# Tuning a minibinder against a DUF4136 protein

The binder covers a largely hydrophobic helical surface and a neighboring loop on its target, a DUF4136 domain-containing protein from Bacteroidota. It is an 86-residue minibinder with four helices. Every complex here is modeled, so contacts and binding outcomes are predictions rather than measurements.

Target sequence: MKQIWILSLAFALLSCNNQAGSDKQNTRQSKTAEPKSSKDSFKLDELLTAEMAAAILDRPAGKLDKKHNNSIGPADFHSCAYYFRTGQTKPRKVLGNTINVPDDEEVVLAQMKITSEEKFLSMYRSVSESEMAEAMKVVDRHLESVAKKQGLNDTVTHTAKKIATGLADGAVIYTDIPGVATQCRWNEKEQVLWVFQDGIQFKVSVHKGDDQQINQQKSIELARNILQKL

Starting binder: MENELKFIFGLDFAIIYAALLHEGIKKGEEIIEEFLKSKPENASEKFYDFIKEFLIEAYNKADPKNKQKIIDFYLKVKKAYEKVKK

The predicted pose of the binder on its target:
């Protein structure tokens, strides 16, 4: 049986581009806890409006396609995004397979939550290739130990090693961006800006095209606009 | 030090993920509970936070039909953590 949600988990780890390929939501509605104030419970579509996204992309606001995930799951799983549909596609590699996904322009605000500076710094920090290599030296031994203790078969252990090796593929690089917030870090591989100020973290990303410096500059501009509304 | 914990957590998560994929939800839940129990109290909380942040990222990138499955898995991890924290 193909476990599509497991592929989605691996996709998040292996993605080099934070474009939302998924824009369709299962509605239902039973639902989730409602948000509180803008500081403690965040209304992401009030913080990121179509007009703000239009200004960032230099596109007419009426041409943007809004995706606001605000009803399924806990509040810190929510996101608001705006897309300008280009009609183009690009290849993306997922678990050794190449698939074509839309190459739309995108503005995203997501993963807004209350946290501490310590947790933020711990989660969004660089890992060098040498640190990755050191960490992987124990993988087989630890995996063997756990497999014996838990009675795991060879298929499970092979898959776990493949995932762990994929996670250690290359360095993880976060670049500090000064002058935006208490902490602000750019992940070039993911094209995502992580922001921490006043006990609140969030991520923003702007995809305008292939020029990563422009995407970074526009993500910083968006982050400043979001911070002014908090 | 924080990098070392992150690697250990990544590997432990990869084991959970592989068990869920190949042996099913019950085995995955057993492993989650064991990993949370076997860690010192403050490391157990950091491991739980790591899993949560990973699942939030996966949720935001997932196809709509998979979003509920990620939420269901998160709720199982949360329940296991609350049981161990007692």
């Amino acid at each position: 049986m193909k476990q599509i949600w497991i592929l989605s988990l691996a996709f998040a780890l292996l993605s080099c581009n934070n474009q939302a390929g998924s824009d369709k939501q299962n509605t239902r509605q039973s639902k989730t806890a409602e948000p509180k104030s803008s500081k403690d419970s965040f209304k992401l579509d009030e913080l990121l409006t179509a007009e703000m996204a239009a200004a960032i992309l230099d596109r007419p606001a009426g041409k943007l396609d809004k995706k606001h995930n605000n009803s399924i799951g806990p509040a810190d799983f929510h996101s608001c995004a705006y897309y300008f549909r280009t009609g183009q596609t690009k290849p993306r590699k997922v678990l050794g397979n190449t698939i074509n996904v839309p190459d739309d322009e995108e503005v995203v605000l997501a993963q807004m939550k209350i946290t501490s500076e310590e947790k933020f710094l711990s989660m969004y920090r660089s890992v060098s290739e040498s640190e990755m290599a050191e960490a992987m030296k124990v993988v087989d031994r630890h995996l063997e130990s756990v497999a014996k203790k838990q009675g795991l078969n060879d298929t499970v252990t092979h898959t776990a090693k493949k995932i762990a090796t994929g996670l250690a593929d290359g360095a993880v690089i976060y670049t500090d961006i000064p002058g935006v917030a208490t902490q602000c870090r750019w992940n070039e591989k993911e094209q995502v800006l992580w922001v921490f100020q006043d006990g609140i973290q969030f991520k923003v990303s702007v995809h305008k095209g292939d020029d990563q410096q422009i995407n970074q500059q526009k993500s910083i501009e968006l982050a400043r606009n979001i911070l002014q509304k908090l | 030090m924080e990098n070392e914990l992150k690697f250990i957590f990544g590997l432990d998560f990869a084991i959970i993920y592989a068990a869920l994929l190949h042996e099913g939800i019950k085995k995955g839940e057993e492993i989650i509970e064991e990993f949370l129990k076997s860690k010192p109290e403050n490391a157990s909380e950091k491991f739980y936070d790591f899993i949560k942040e990973f699942l939030i990222e996966a949720y935001n990138k997932a196809d709509p039909k998979n979003k509920q499955k990620i939420i269901d898995f998160y709720l199982k991890v949360k329940k296991a953590y609350e049981k161990v924290k007692k």

Each variant is made from the best design so far. Residues belong to the binder unless marked as the target's.

## 1. L11Q

The predicted verdict on L11Q is a severely impaired binder. L11, in helix 1, rests against target V139 and H142, and with glutamine no reliable pose emerges. Burying a polar amide there is probably costly.

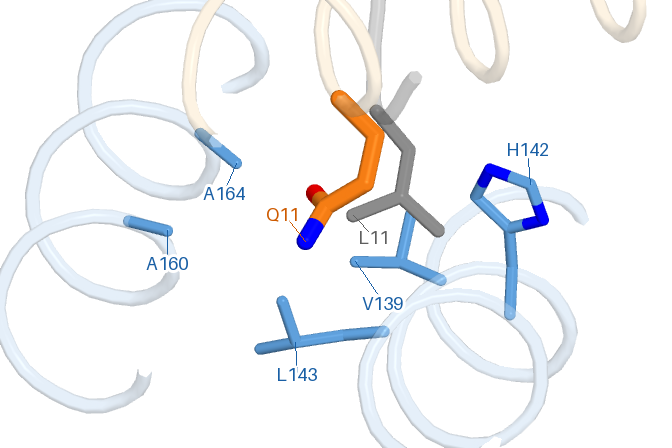
L11Q near target V139 and H142, with the old side chain gray, the new one orange and target residues blue. In every panel, a dashed line is a polar contact in that particular model; the discussion ignores those that don't recur across predictions.

## 2. F7R and G10F

Here's the takeaway for F7R with G10F: predicted binding deteriorates. In helix 1, F7 lies against target A135 and G10 grazes target L167. The variant cannot be placed confidently; either lost aromatic packing or crowding at position 10 could be responsible.

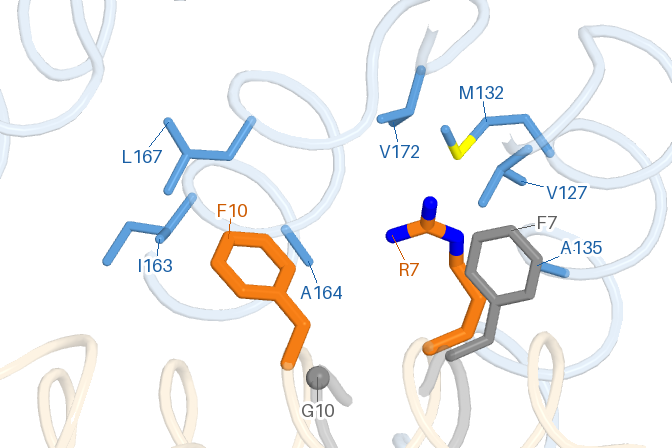
F7R and G10F near target M132, A135 and L167.

## 3. F50M and E57K

F50M with E57K, both in helix 3, produces about the same predicted binding as the start. F50 has no stable contact, and M50 only brushes target M123. Position 57 trades a salt bridge with target K203 for one with target E190, plausibly an even exchange. The starting design stays.

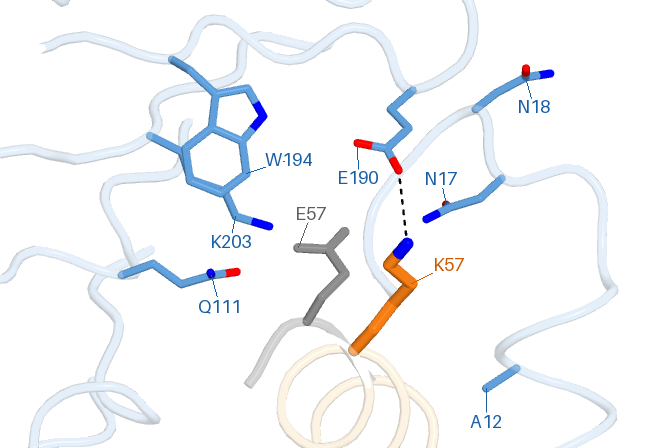
E57K near target E190, W194 and K203.

## 4. D49E and F50N

For D49E with F50N, the computed verdict is an impaired binder. D49, in helix 3, pairs with target K119, but the variant has no dependable pose. Glutamate keeps the charge while changing its reach, and losing the F50 ring might disturb the binder's own fold.

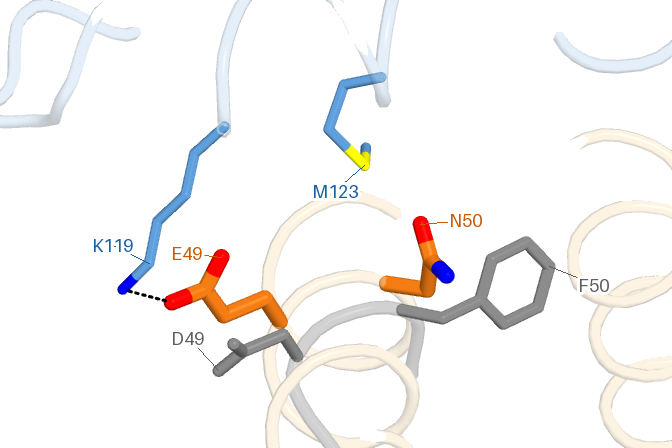
D49E and F50N beside target K119 and M123.

## 5. F7N and D63E

With F7N and D63E, predicted binding deteriorates sharply. No convincing complex forms. Since D63 sits in a loop without lasting target contact, the likelier cause is replacing the ring against target A135 with a small polar group.

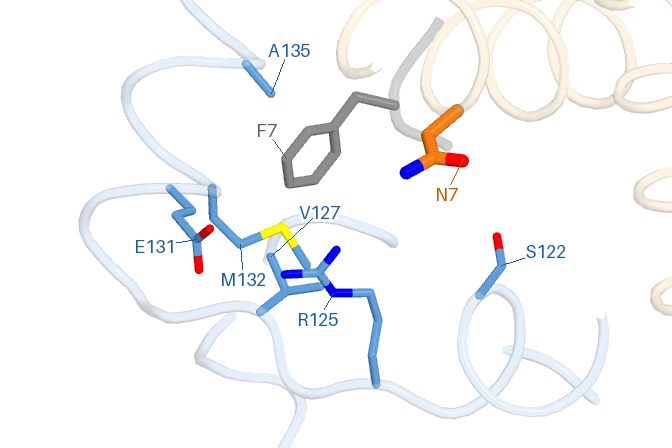
F7N, laid onto the earlier design's pose, near target V127, M132 and A135.

## 6. I71Y

I71Y produces tighter predicted binding than the start and is carried forward. From helix 4, isoleucine touches target loop residues I72, G73 and F77. Tyrosine keeps these and adds target P74, perhaps because aromatic rings sit well against proline. The pose shifts, and E34 loses its salt bridge to target K149.

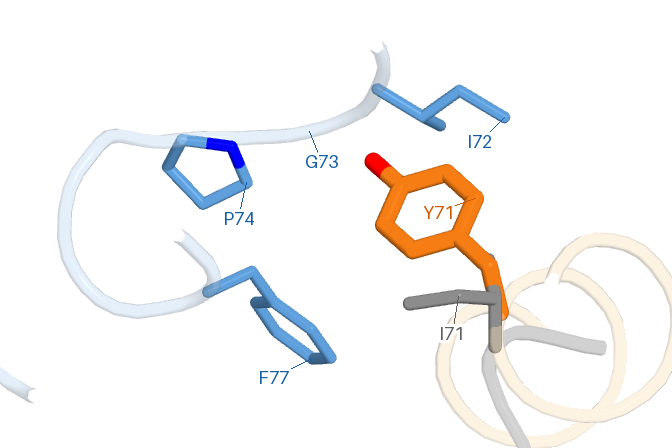
I71Y against target I72, G73, P74 and F77.

## 7. A18L and Y71W

The verdict on A18L with Y71W is a much poorer predicted binder. A18, in helix 1, nestles among target V156, T159 and A160, while Y71 fits the target loop. The variant has no trustworthy pose, suggesting that one or both larger side chains overfill their sites.

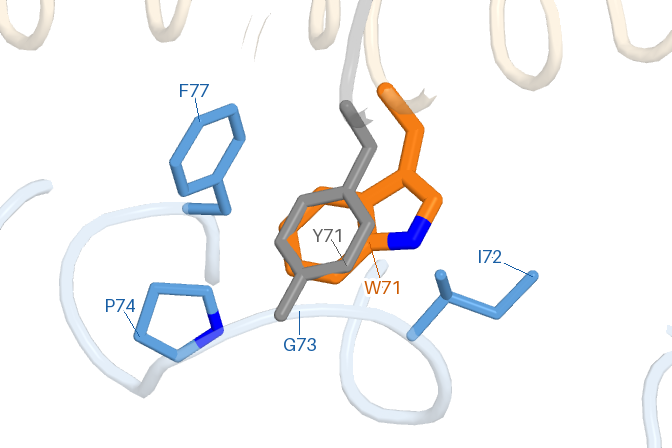
Y71W beside target I72, P74 and F77.

## 8. N3A and K67R

The takeaway for N3A with K67R is that predicted binding improves, so both stay. In helix 1, A3 gives up hydrogen bonds to target E131 and the target S126 backbone but still touches that glutamate. In helix 4, R67 hydrogen-bonds to target N69, which lysine only skimmed. That gain may outweigh repulsion from nearby target K67.

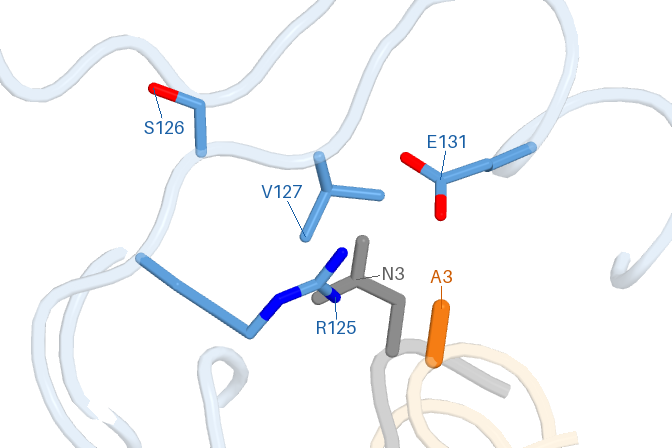
N3A near target S126, V127 and E131.

## 9. A58L and Y71I

A58L with Y71I produces far looser predicted binding than the best design so far. Position 58, in helix 3, moves from target L9 to target L13 as the pose shifts, and I71 lacks tyrosine's contacts with target G73 and P74. The reversion probably hurts, and leucine's bulk may too.

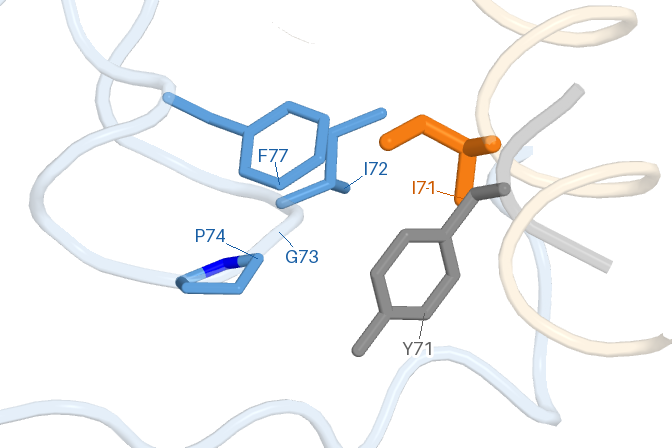
Y71I beside target G73, P74 and F77.

## 10. S38R and K46H

S38R with K46H comes out as an impaired binder in the prediction. Neither original residue, in helices 2 and 3 respectively, holds a target contact. R38 just grazes target H142 and H46 target S122, so the contacts don't explain the decline.

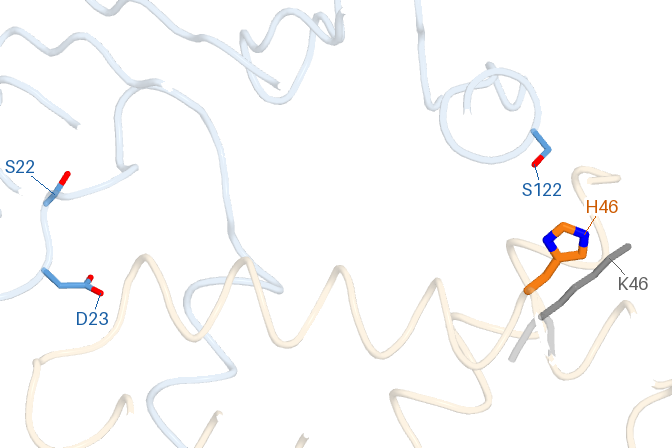
K46H near target S22, D23 and S122.

## 11. E57K and Y71R

For E57K with Y71R, expected binding falls steeply. K57 loosens the contact with target A12, while R71 lets go of the target loop altogether. Y59 and N60 also lose hydrogen bonds in that region. E57K was tolerated alongside F50M, which points toward Y71R.

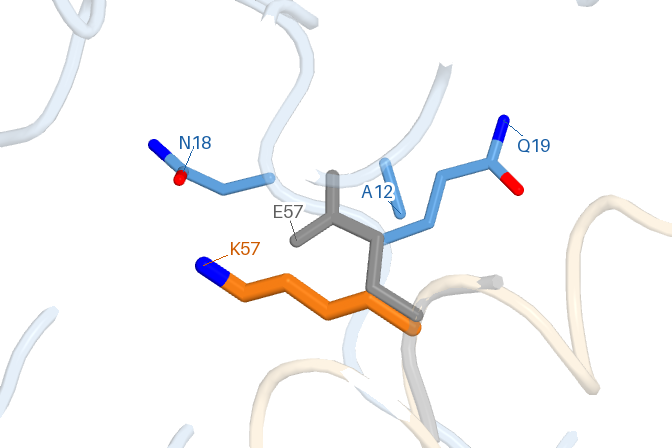
E57K, with the old binder laid onto the new pose, near target A12, N18 and Q19.

## 12. I31L and I56V

I31L with I56V produces tighter modeled binding, and both are kept. In helix 2, L31 retains target Q150 but loses target L152. In helix 3, V56 meets target D76, F77 and Q111, just as isoleucine does. These contacts offer no clear reason for the gain.

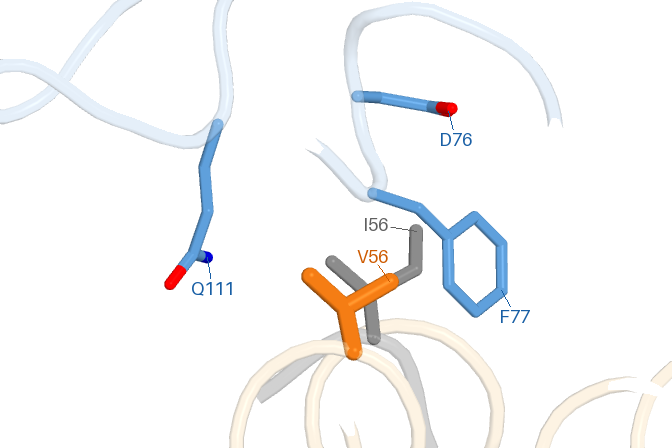
I56V against target D76, F77 and Q111.

## 13. D12Q and D49I

The computed verdict on D12Q with D49I is a greatly impaired binder. Position 12, in helix 1, loses its hydrogen bond to target H142, and isoleucine cannot replace the salt bridge from D49 to target K119. Either missing carboxylate could matter.

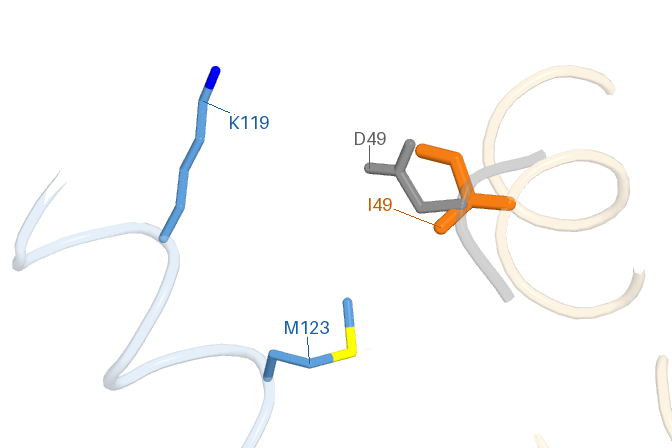
D49I beside target K119 and M123.

## 14. A3N and H22V

Here's the takeaway for A3N with H22V: predicted binding weakens. N3 recovers its earlier hydrogen bonds. Farther along helix 1, V22 still touches target T155 and V156 but cannot make histidine's hydrogen bond to target T159. That loss may contribute, as may reduced packing around F7.

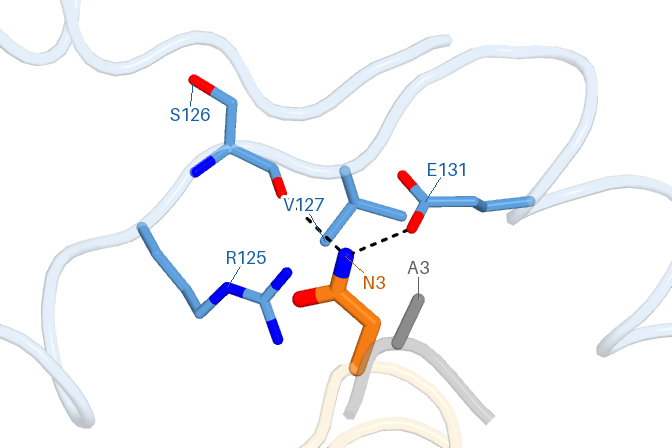
A3N near target S126, V127 and E131.

## 15. H22A and Y71I

H22A with Y71I produces much looser predicted binding. Alanine loses the bond to target T159 and scarcely reaches target T155 and V156. Isoleucine drops target I72 and P74, and the pose moves. Weakening separate anchors together probably compounds the damage.

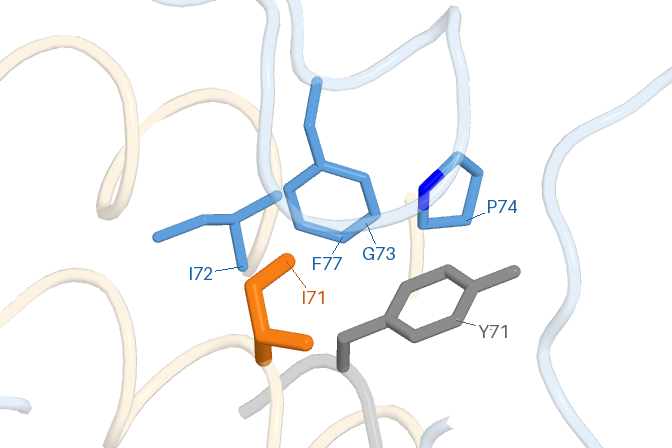
Y71I near target I72, P74 and F77.

## 16. E53P and Y59A

For E53P with Y59A, the predicted verdict is a weaker binder. P53 loses glutamate's contacts with target M123 and Y124, including a hydrogen bond, and may distort helix 3. A59 still touches target F77 but lacks tyrosine's bond to the target I72 backbone.

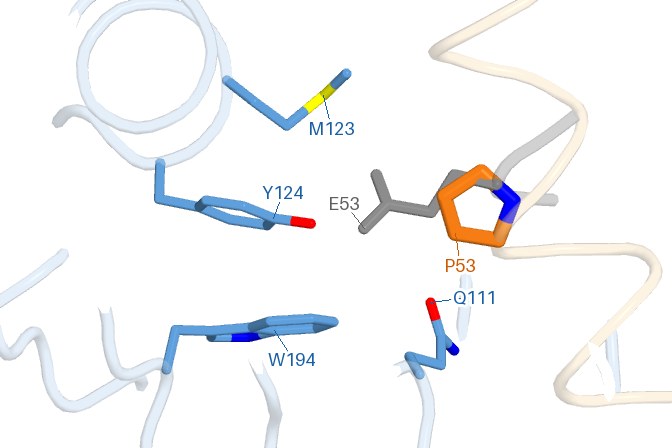
E53P near target Q111, M123 and Y124.

## 17. Y17L and L21K

With Y17L and L21K, computed binding improves, and both helix 1 mutations go forward. Position 17 exchanges target I6, L9 and I163 for target A10. Position 21 moves from target I6 to target L13, presumably using lysine's hydrocarbon stem. The pose shifts, so the benefit may come from the overall fit.

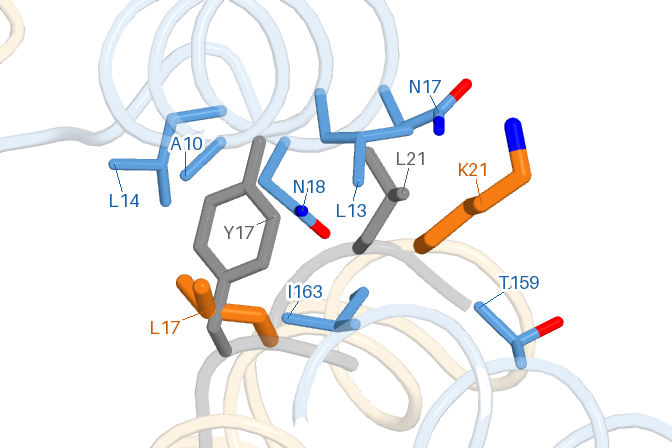
Y17L and L21K near target A10, L13 and I163.

## 18. E57R and K76R

E57R with K76R produces tighter predicted binding, and both are retained. R57 replaces the salt bridge to target K203 with one to target E190, hydrogen-bonds to target Y174 and lies against target W5 and W194. Its flat, charged guanidinium suits such aromatic and acidic surroundings. Position 76, in helix 4, merely trades a glancing contact with target D23 for one with target A20, so R57 is the likelier contributor, though it is never tested alone.

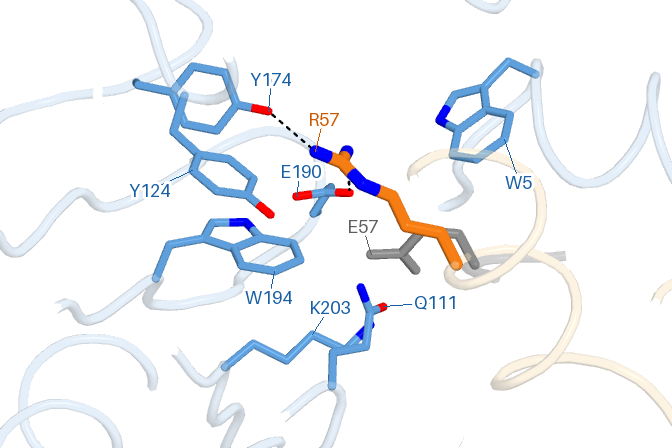
E57R among target W5, Y174, E190 and W194.

## What this target wants

The best design overall carries N3A, Y17L, L21K, I31L, I56V, E57R, K67R, I71Y and K76R, and its predicted binding is far better than the start's.

Final binder: MEAELKFIFGLDFAIILAALKHEGIKKGEELIEEFLKSKPENASEKFYDFIKEFLVRAYNKADPKNRQKIYDFYLRVKKAYEKVKK

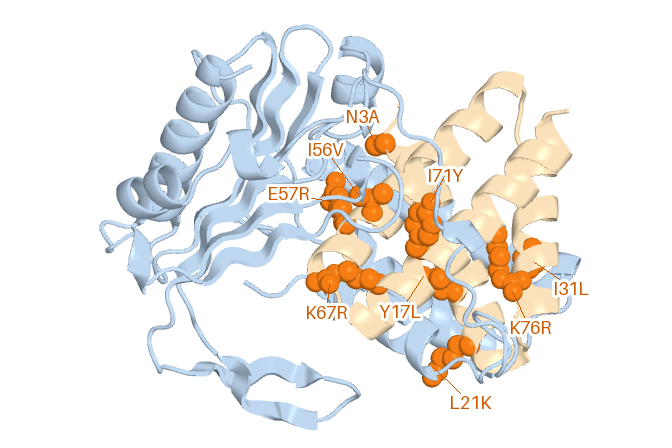
The final complex, with the target pale blue, the binder pale orange and side chains that differ from the start as orange spheres.

The predictions favor a hydrophobic face on helix 1, with F7, L11 and I15 against the target's helices and small alanines at 14 and 18 beside target A160. D12 and H22 add hydrogen bonds to target H142 and T159. Elsewhere, the favored design has tyrosine at 71 against the target loop, V56 and Y59 against target F77, E53 bonded to target Y124, and arginine at 57 among the target's aromatic and acidic residues.

The models argue against polar replacements at 7 and 11, swapping Y71 for isoleucine, tryptophan or arginine, extra bulk at 10, 18 or 58, proline at 53, and replacing D12, H22 or D49. Only L11Q and I71Y are tested alone, so the other preferences are more tentative.